# Side-chain swaps in a minibinder for mannose-6-phosphate isomerase

The site on this Actinomycetes mannose-6-phosphate isomerase posed a problem of mixed chemistry. Its glycines, alanines and proline offered little side-chain surface to grip, while larger hydrophobic residues lay among charged and polar groups that are costly to bury without a partner.

Target sequence: MTAEPVSGPDRRSAPAATSAPAATPASAGSAHAVPEAAAAEPPRGAWANPVDLKAAFDSFEALWSPRIVARVNDYDIRIAKVAGEHVWHTHSDTDELFLVLAGTLHVAVRDEPGKGERVIILNRGEIFVVPRGVEHRPASPAGASILLVEPRGTLSVGDRHDLLPDHVEATTGHALA

Starting minibinder, 66 residues: MTEEEKEERYREFKESLRYAFRNYLENDGKYAVLPSGIPENELEMSDDEYEVYKRAYREAWAEVQR

Predicted complex (target, then binder):
């Protein structure tokens, strides 16, 4: 006489918590300070204060590793230290803005079939927008500090890319600090 | 900056940039040896110093491309 175990996939029940809204009539309340037992403090660097970009750059050393310093609507404002070559890649559905804050950025593009590549060189204070669908490779032979604007969740290496070299990270950006 | 100071800074920047560009090209862009004080020092450069840097950069880059 054998007890047969039934083999099946492990089930983890984790449904989203659902709370029904309570109907509460509006009432005039007295303004007393009652101690709050639970509080979530806002993260440092919340909307109430400007972001000091020099301090932000001083807080990390990693290359090609964007930090998200602000969000505007559905867009990240990202900063990065860059040196050497990134990877040839494309963003199928999103434009990408580059702004050079220090140093010099080379953006190679393949925007004319059969014509090879064209290199745009950006100096401090210059912006350039790579339109969606345009294959490009950022590079900085002597290093640069840059700002990027692109939608939240955009991969740093795009939707299609060449084989990633060891020095290139696929990331959707890192929190500052 | 005086013109003499600008020419001295130009030579210094150009030498550092040539070294960085040579390294970049010899390694096919895989690794970079950053010039001393770049990019963090550029956030502190005056406008005059940055114009000297841009000239040095452009000319050094053109030289290594020949």
């Amino acid at each position: 006489m054998t007890a047969e175990p039934v083999s099946g996939p492990d089930r983890r029940s984790a449904p989203a918590a659902t709370s029904a809204p309570a109907a509460t009539p509006a009432s005039a309340g007295s303004a007393h300070a009652v101690p709050e037992a639970a509080a979530a403090e806002p993260p440092r660097g919340a909307w109430a204060n400007p972001v000091d970009l020099k301090a932000a750059f001083d807080s990390f050393e990693a290359l090609w590793s964007p930090r998200i310093v602000a969000r505007v609507n559905d867009y990240d404002i990202r900063i990065a230290k860059v040196a050497g070559e990134h990877v040839w890649h494309t963003h199928s559905d999103t434009d990408e803005l580059f702004l050079v804050l220090a140093g010099t950025l080379h953006v190679a593009v393949r925007d004319e079939p059969g014509k090879g590549e064209r290199v745009i060189i950006l100096n401090r204070g210059e912006i350039f927008v790579v339109p969606r669908g345009v294959e490009h490779r950022p590079a900085s032979p002597a290093g640069a500090s840059i700002l990027l604007v692109e939608p939240r969740g955009t991969l740093s290496v795009g939707d299609r890319h060449d084989l990633l070299p060891d020095h290139v990270e696929a990331t959707t950006g890192h929190a500052l600090a | 900056m005086t013109e003499e100071e600008k020419e001295e800074r130009y030579r210094e920047f150009k030498e550092s940039l040539r070294y960085a560009f040579r390294n970049y090209l010899e390694n096919d862009g895989k690794y970079a040896v950053l010039p001393s004080g770049i990019p963090e020092n550029e956030l502190e450069m005056s406008d005059d110093e940055y114009e000297v840097y841009k000239r040095a950069y452009r000319e050094a880059w053109a030289e290594v491309q020949r």

The binder met the site with two helices and the long loop between them. All structures and binding outcomes were predicted from models of the interface, and none was measured. A script chose the swaps, and each variant was compared with the reference, the best design up to that point.

## E to Q at position 42 and D to E at position 47

In the binder's loop, E42 lay against target A102 and hydrogen-bonded to the backbone of target G103. D47, in its second helix, formed a salt bridge with target R124. Swapping them for Q and E, respectively, brought a large predicted loss, and the variant could not be placed reliably. Removing one charge or moving the other outward may have upset these polar contacts, but the two effects were not separated.

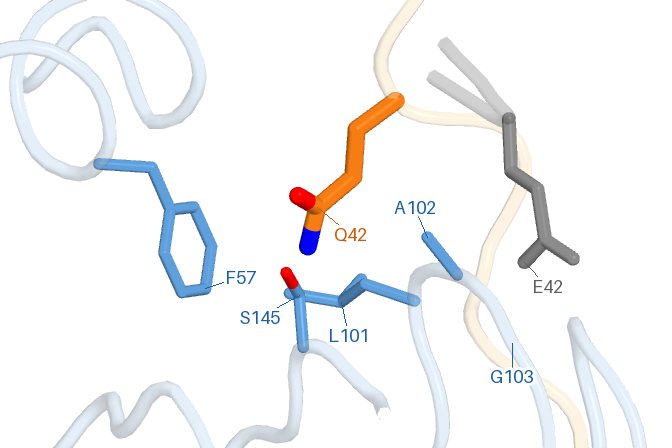
E to Q at binder position 42 near target A102 and G103, with the old side chain gray, the new one orange and target residues blue. These views use one predicted model apiece and draw its polar contacts as dashes; the discussion ignores those that don't recur across predictions.

## Y to N at position 57

This swap shortened Y57 of the binder's second helix, which rested on target T104 and hydrogen-bonded to target H106. Computed binding went down, and no dependable pose emerged. Asparagine can form hydrogen bonds, but it probably lacked the reach and packing surface of the ring.

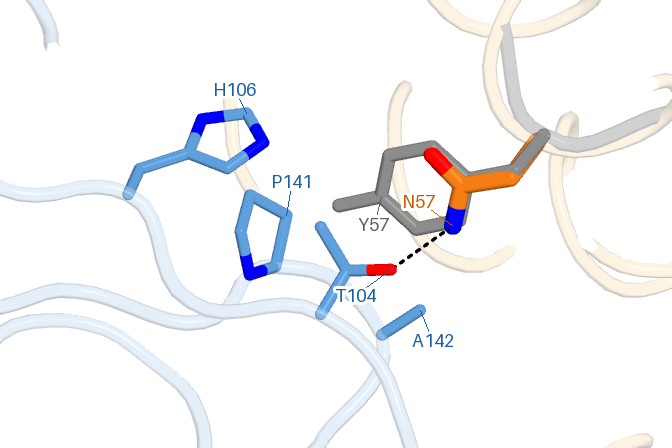
Y to N at binder position 57, with target T104 and H106.

## S to P at position 36

Proline replaced S36, a binder loop residue with no lasting target contact. The variant came out far behind in the prediction, and its placement was uncertain. Direct contacts did not explain this, although proline restricts the backbone and may have suited this version of the loop poorly.

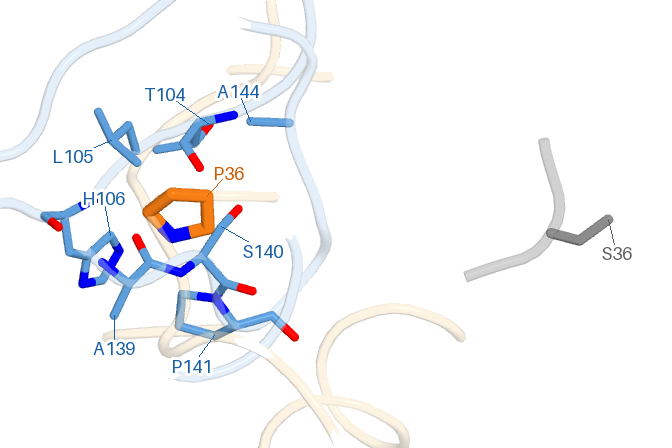
S to P at binder position 36, with target H106, S140 and P141.

## E to D at position 44 and Y to L at position 50

Binder loop residue E44 formed a salt bridge with target K54, while Y50 in the second helix leaned on target R124 and hydrogen-bonded to its backbone. With D and L in their places, predicted affinity was much lower. The model gave no trustworthy arrangement. Aspartate's shorter reach or leucine's lack of a ring and hydroxyl could each have contributed.

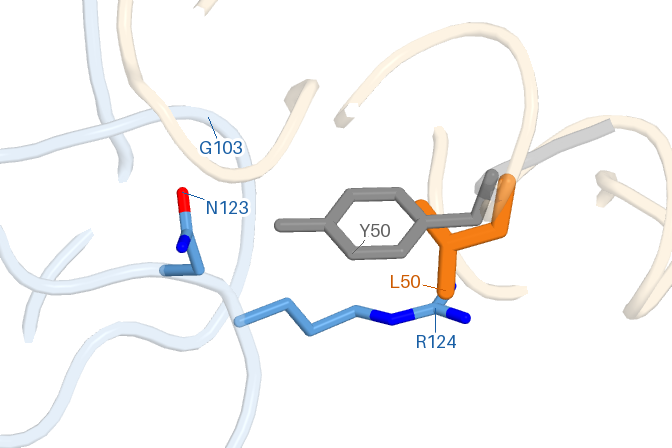
Y to L at binder position 50, with target G103, N123 and R124.

## G to E at position 29 and Y to W at position 57

Glutamate replaced binder loop residue G29, which shared a backbone-to-backbone hydrogen bond with target E85. Tryptophan replaced binder Y57, the partner of target T104 and H106. Computed binding fell sharply, leaving no reliable pose. The loop may have needed glycine's conformational freedom, or the larger ring may have failed to reproduce tyrosine's hydrogen bond.

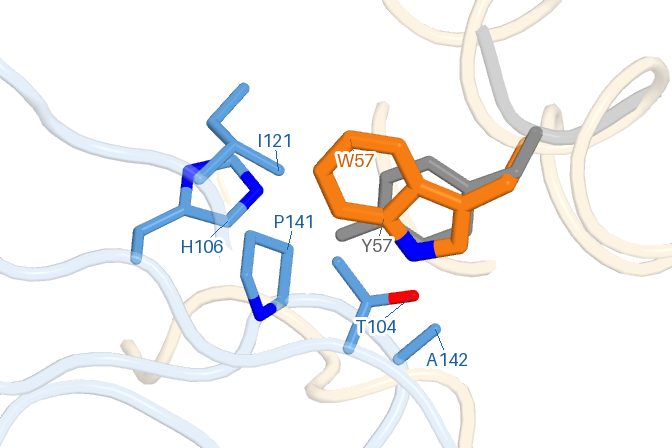
Y to W at binder position 57, with target T104, H106 and I121.

## D to G at position 28

This swap removed the side chain of binder loop residue D28, which only grazed target E85. The variant came out ahead in the prediction and became the reference. G28 made no persistent contact, but binder L34 now reached target K81. Glycine may have let the loop settle differently, or relieved repulsion between two acidic side chains.

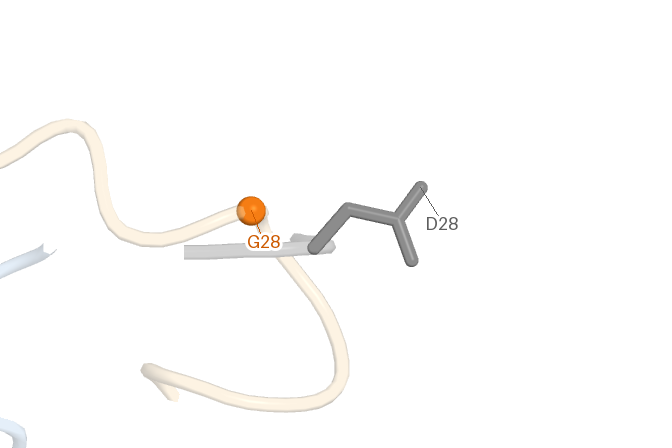
D to G at binder position 28, with no target residue close enough to be drawn.

## Y to I at position 50

Isoleucine alone replaced binder Y50, which lay along target R124 and hydrogen-bonded to its backbone. The result was a large predicted loss, with no well-defined complex. Like leucine earlier, isoleucine offered neither a flat ring nor a hydroxyl, suggesting that hydrophobicity was not enough here.

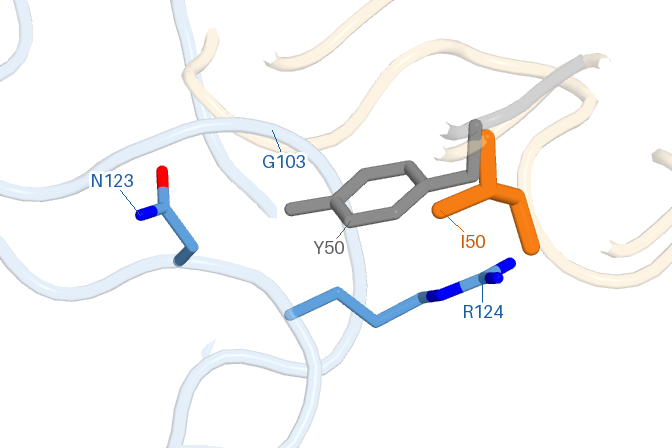
Y to I at binder position 50, with target G103, N123 and R124.

## A to Y at position 32 and M to F at position 45

Two binder loop residues became aromatic: A32, which brushed target L63, and M45, whose backbone hydrogen-bonded to target R124. Predicted affinity was lower. Y32 settled against target A83, but F45 kept only a glancing contact with R124. Binder Y31 also lost its packing against target A83 and G84 and its hydrogen bond to the backbone of target P141. The added bulk probably shifted the loop at a net cost.

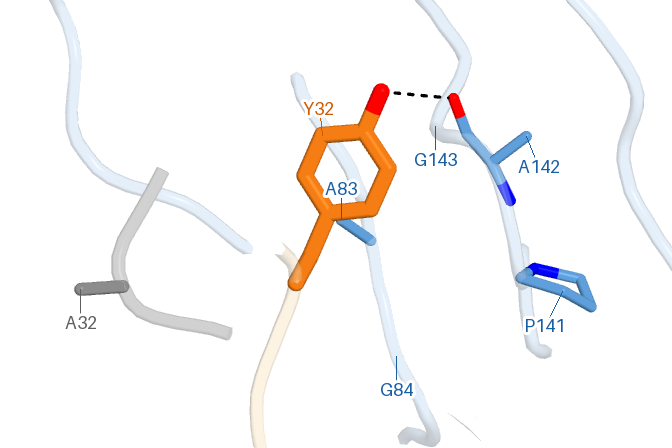
A to Y at binder position 32, with target A83, G84 and P141.

## P to I at position 39 and Y to K at position 57

Binder loop residue P39 covered target A102 and G143, and binder Y57 still engaged target T104 and H106. Changing them to I and K put the variant far behind in the prediction, without a credible pose. Losing the tyrosine was a plausible cause, given the asparagine result, although isoleucine's share remained unknown.

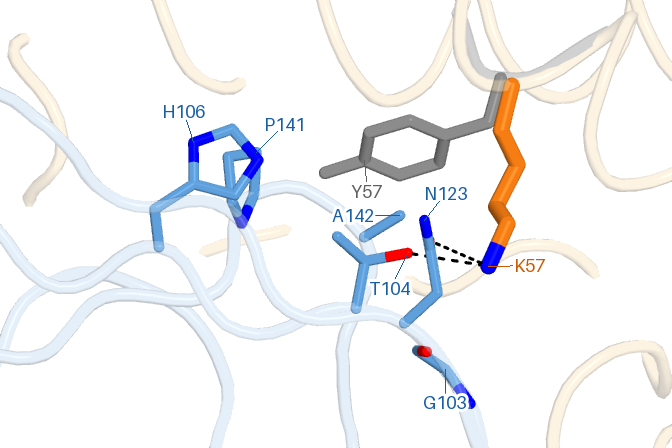
Y to K at binder position 57, with target T104, H106 and N123.

## S to A at position 16 and E to G at position 42

S16, in the binder's first helix, had no regular target partner. Binder E42 touched target A102 and hydrogen-bonded to target G103 and, through its own backbone, R124. With A at 16 and G at 42, computed binding went up, and both swaps were carried forward.

A16 still had no stable contact, and G42 only skimmed target L101, A102 and R124. In the binder's second helix, however, Y50 gained a hydrogen bond to the backbone of target G103, and Y53 packed against that glycine. Trimming position 42 may have let this helix approach, while alanine may have stabilized the first helix. Neither swap was tested alone.

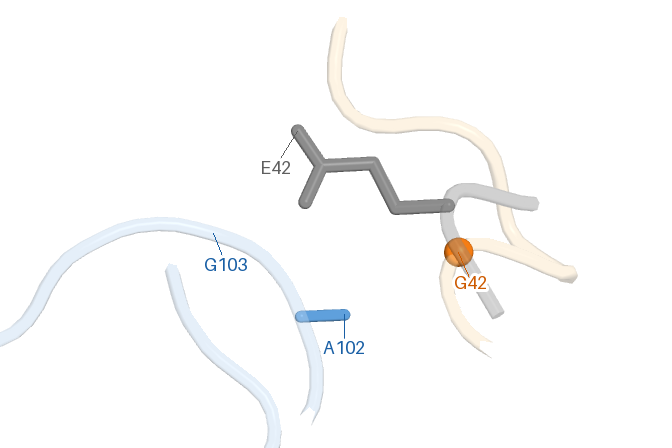
E to G at binder position 42, with target A102 and G103.

## Y to L at position 57

Leucine took the place of the binder tyrosine that contacted target T104 and H106. A large predicted loss followed, and the binder's position was unresolved. Together with the asparagine variant, this suggested that the position needed both an extended packing surface and a polar tip.

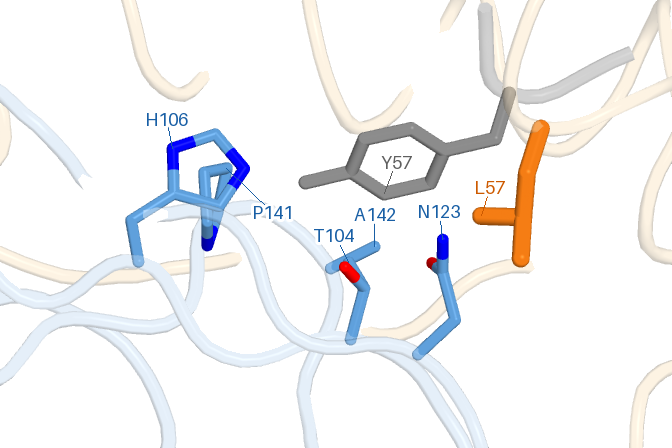
Y to L at binder position 57, with target T104, H106 and P141.

## Y to A at position 24 and L to Y at position 43

In the binder's first helix, Y24 lay across target G84, E85 and P141 and hydrogen-bonded to E85. Binder loop residue L43 nestled among target L53, K54, F57 and L101. After the swaps to A and Y, predicted affinity was much lower.

A24 retained only P141, Y43 retained only K54, and the backbone bond between binder G29 and target E85 disappeared. Alanine was probably too small for one patch and tyrosine too bulky or polar for the other, though their shares of the loss were not established.

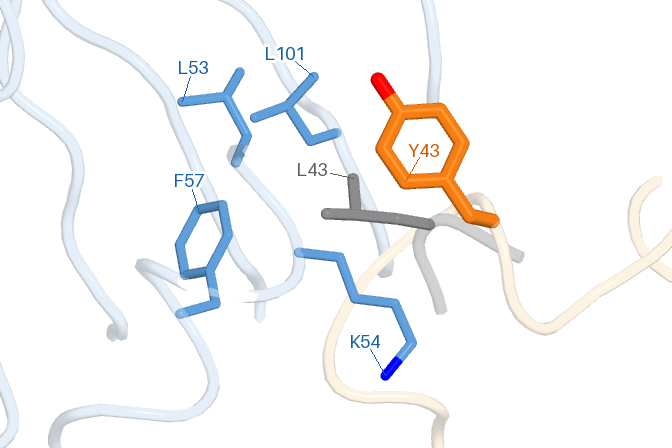
L to Y at binder position 43, with target L53, K54, F57 and L101.

## L to R at position 17 and F to R at position 21

Arginines replaced two residues of the binder's first helix: L17, in faint contact with target A142, and F21, seated on target P141 and A142. Computed binding dropped steeply, and no convincing pose was found. This nonpolar patch probably offered little compensation for burying charge, and the binder's own packing may also have suffered.

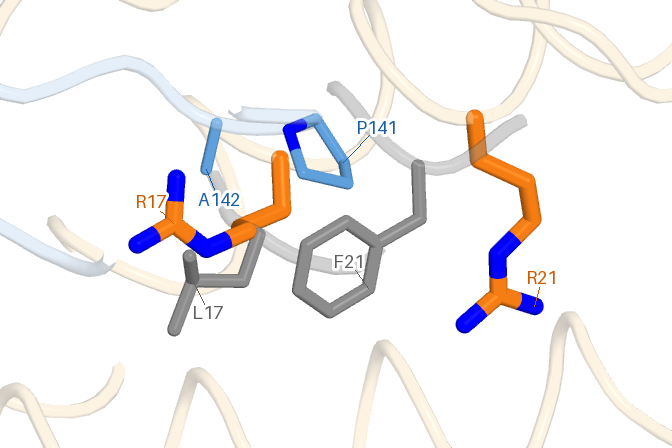
L to R at binder position 17 and F to R at position 21, with target P141 and A142.

## L to V at position 34 and S to P at position 36

In the binder's loop, L34 touched target L63, K81 and G143, while S36 had no consistent partner. Swapping them for V and P gave a predicted gain and a new reference.

V34 lay against target A142 and G143, and P36 formed no lasting contact. Binder A32 gained packing against target A83 and P141, whereas binder A20 and F21 lost target A142, and binder Y31 lost target A83. The same proline had caused a large predicted loss in the starting design, so its effect apparently depended on context. Valine, or the swaps retained since then, may have favored a loop shape that accommodated it.

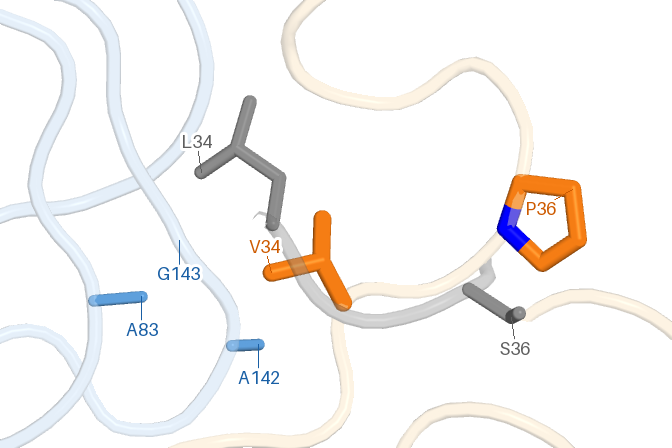
L to V at binder position 34 and S to P at position 36, with target A83, A142 and G143.

## P to L at position 39

Leucine replaced binder loop residue P39, which by then rested only on target G143. The variant came out ahead in the prediction, and the swap was kept.

L39 reached target K81 and A144. Binder I38 and L43 gained packing against target G143 and L53, respectively, and the backbone of binder K30 hydrogen-bonded to target H167. A backbone bond from binder G42 to target R124, present in the reference, was lost. A longer side chain and a freer backbone probably improved the loop's fit. The earlier isoleucine was no fair comparison, because that variant also lacked Y57.

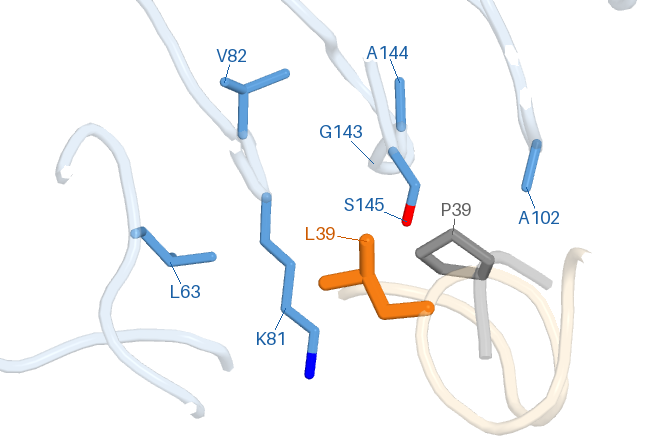
P to L at binder position 39, with target K81, G143 and A144.

## The resulting design

The best design came out far ahead of the start in the prediction. It carried S to A at position 16, D to G at 28, L to V at 34, S to P at 36, P to L at 39 and E to G at 42, and its interface was modelled with confidence.

Final sequence: MTEEEKEERYREFKEALRYAFRNYLENGGKYAVVPPGILENGLEMSDDEYEVYKRAYREAWAEVQR

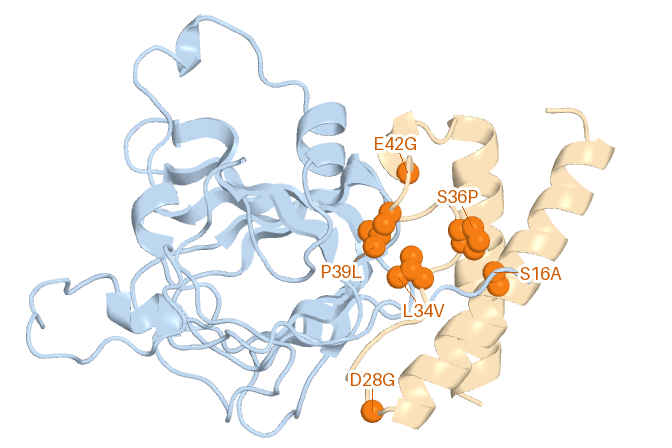
The final complex, with the target pale blue, the binder pale orange and side chains that differ from the start as orange spheres.

## What the predictions favored

The predictions favored helices presenting aromatic side chains, especially tyrosines that could both pack and hydrogen-bond. Single swaps supported binder Y50, beside target G103 and R124, and binder Y57, beside target T104 and H106. Binder F21 and Y24 covered target P141 but were tested only in pairs of swaps. Binder Y53 and W61 also made contacts and were never varied.

In the binder's loop, the favored design used aliphatic side chains: V34 on target A142 and G143, L39 on target K81 and A144, and L43 among target L53, F57 and L101. It had glycine at 28, 29 and 42, backbone hydrogen bonds from 29, 30 and 45, and a nearby salt bridge from D47 to target R124.

The clearest changes to avoid were non-aromatic replacements at binder positions 50 and 57. Paired swaps argued more tentatively against charge at 17 and 21, a small residue at 24, and aromatic bulk at 32, 43 and 45. Proline at 36 was favored only in an already altered loop.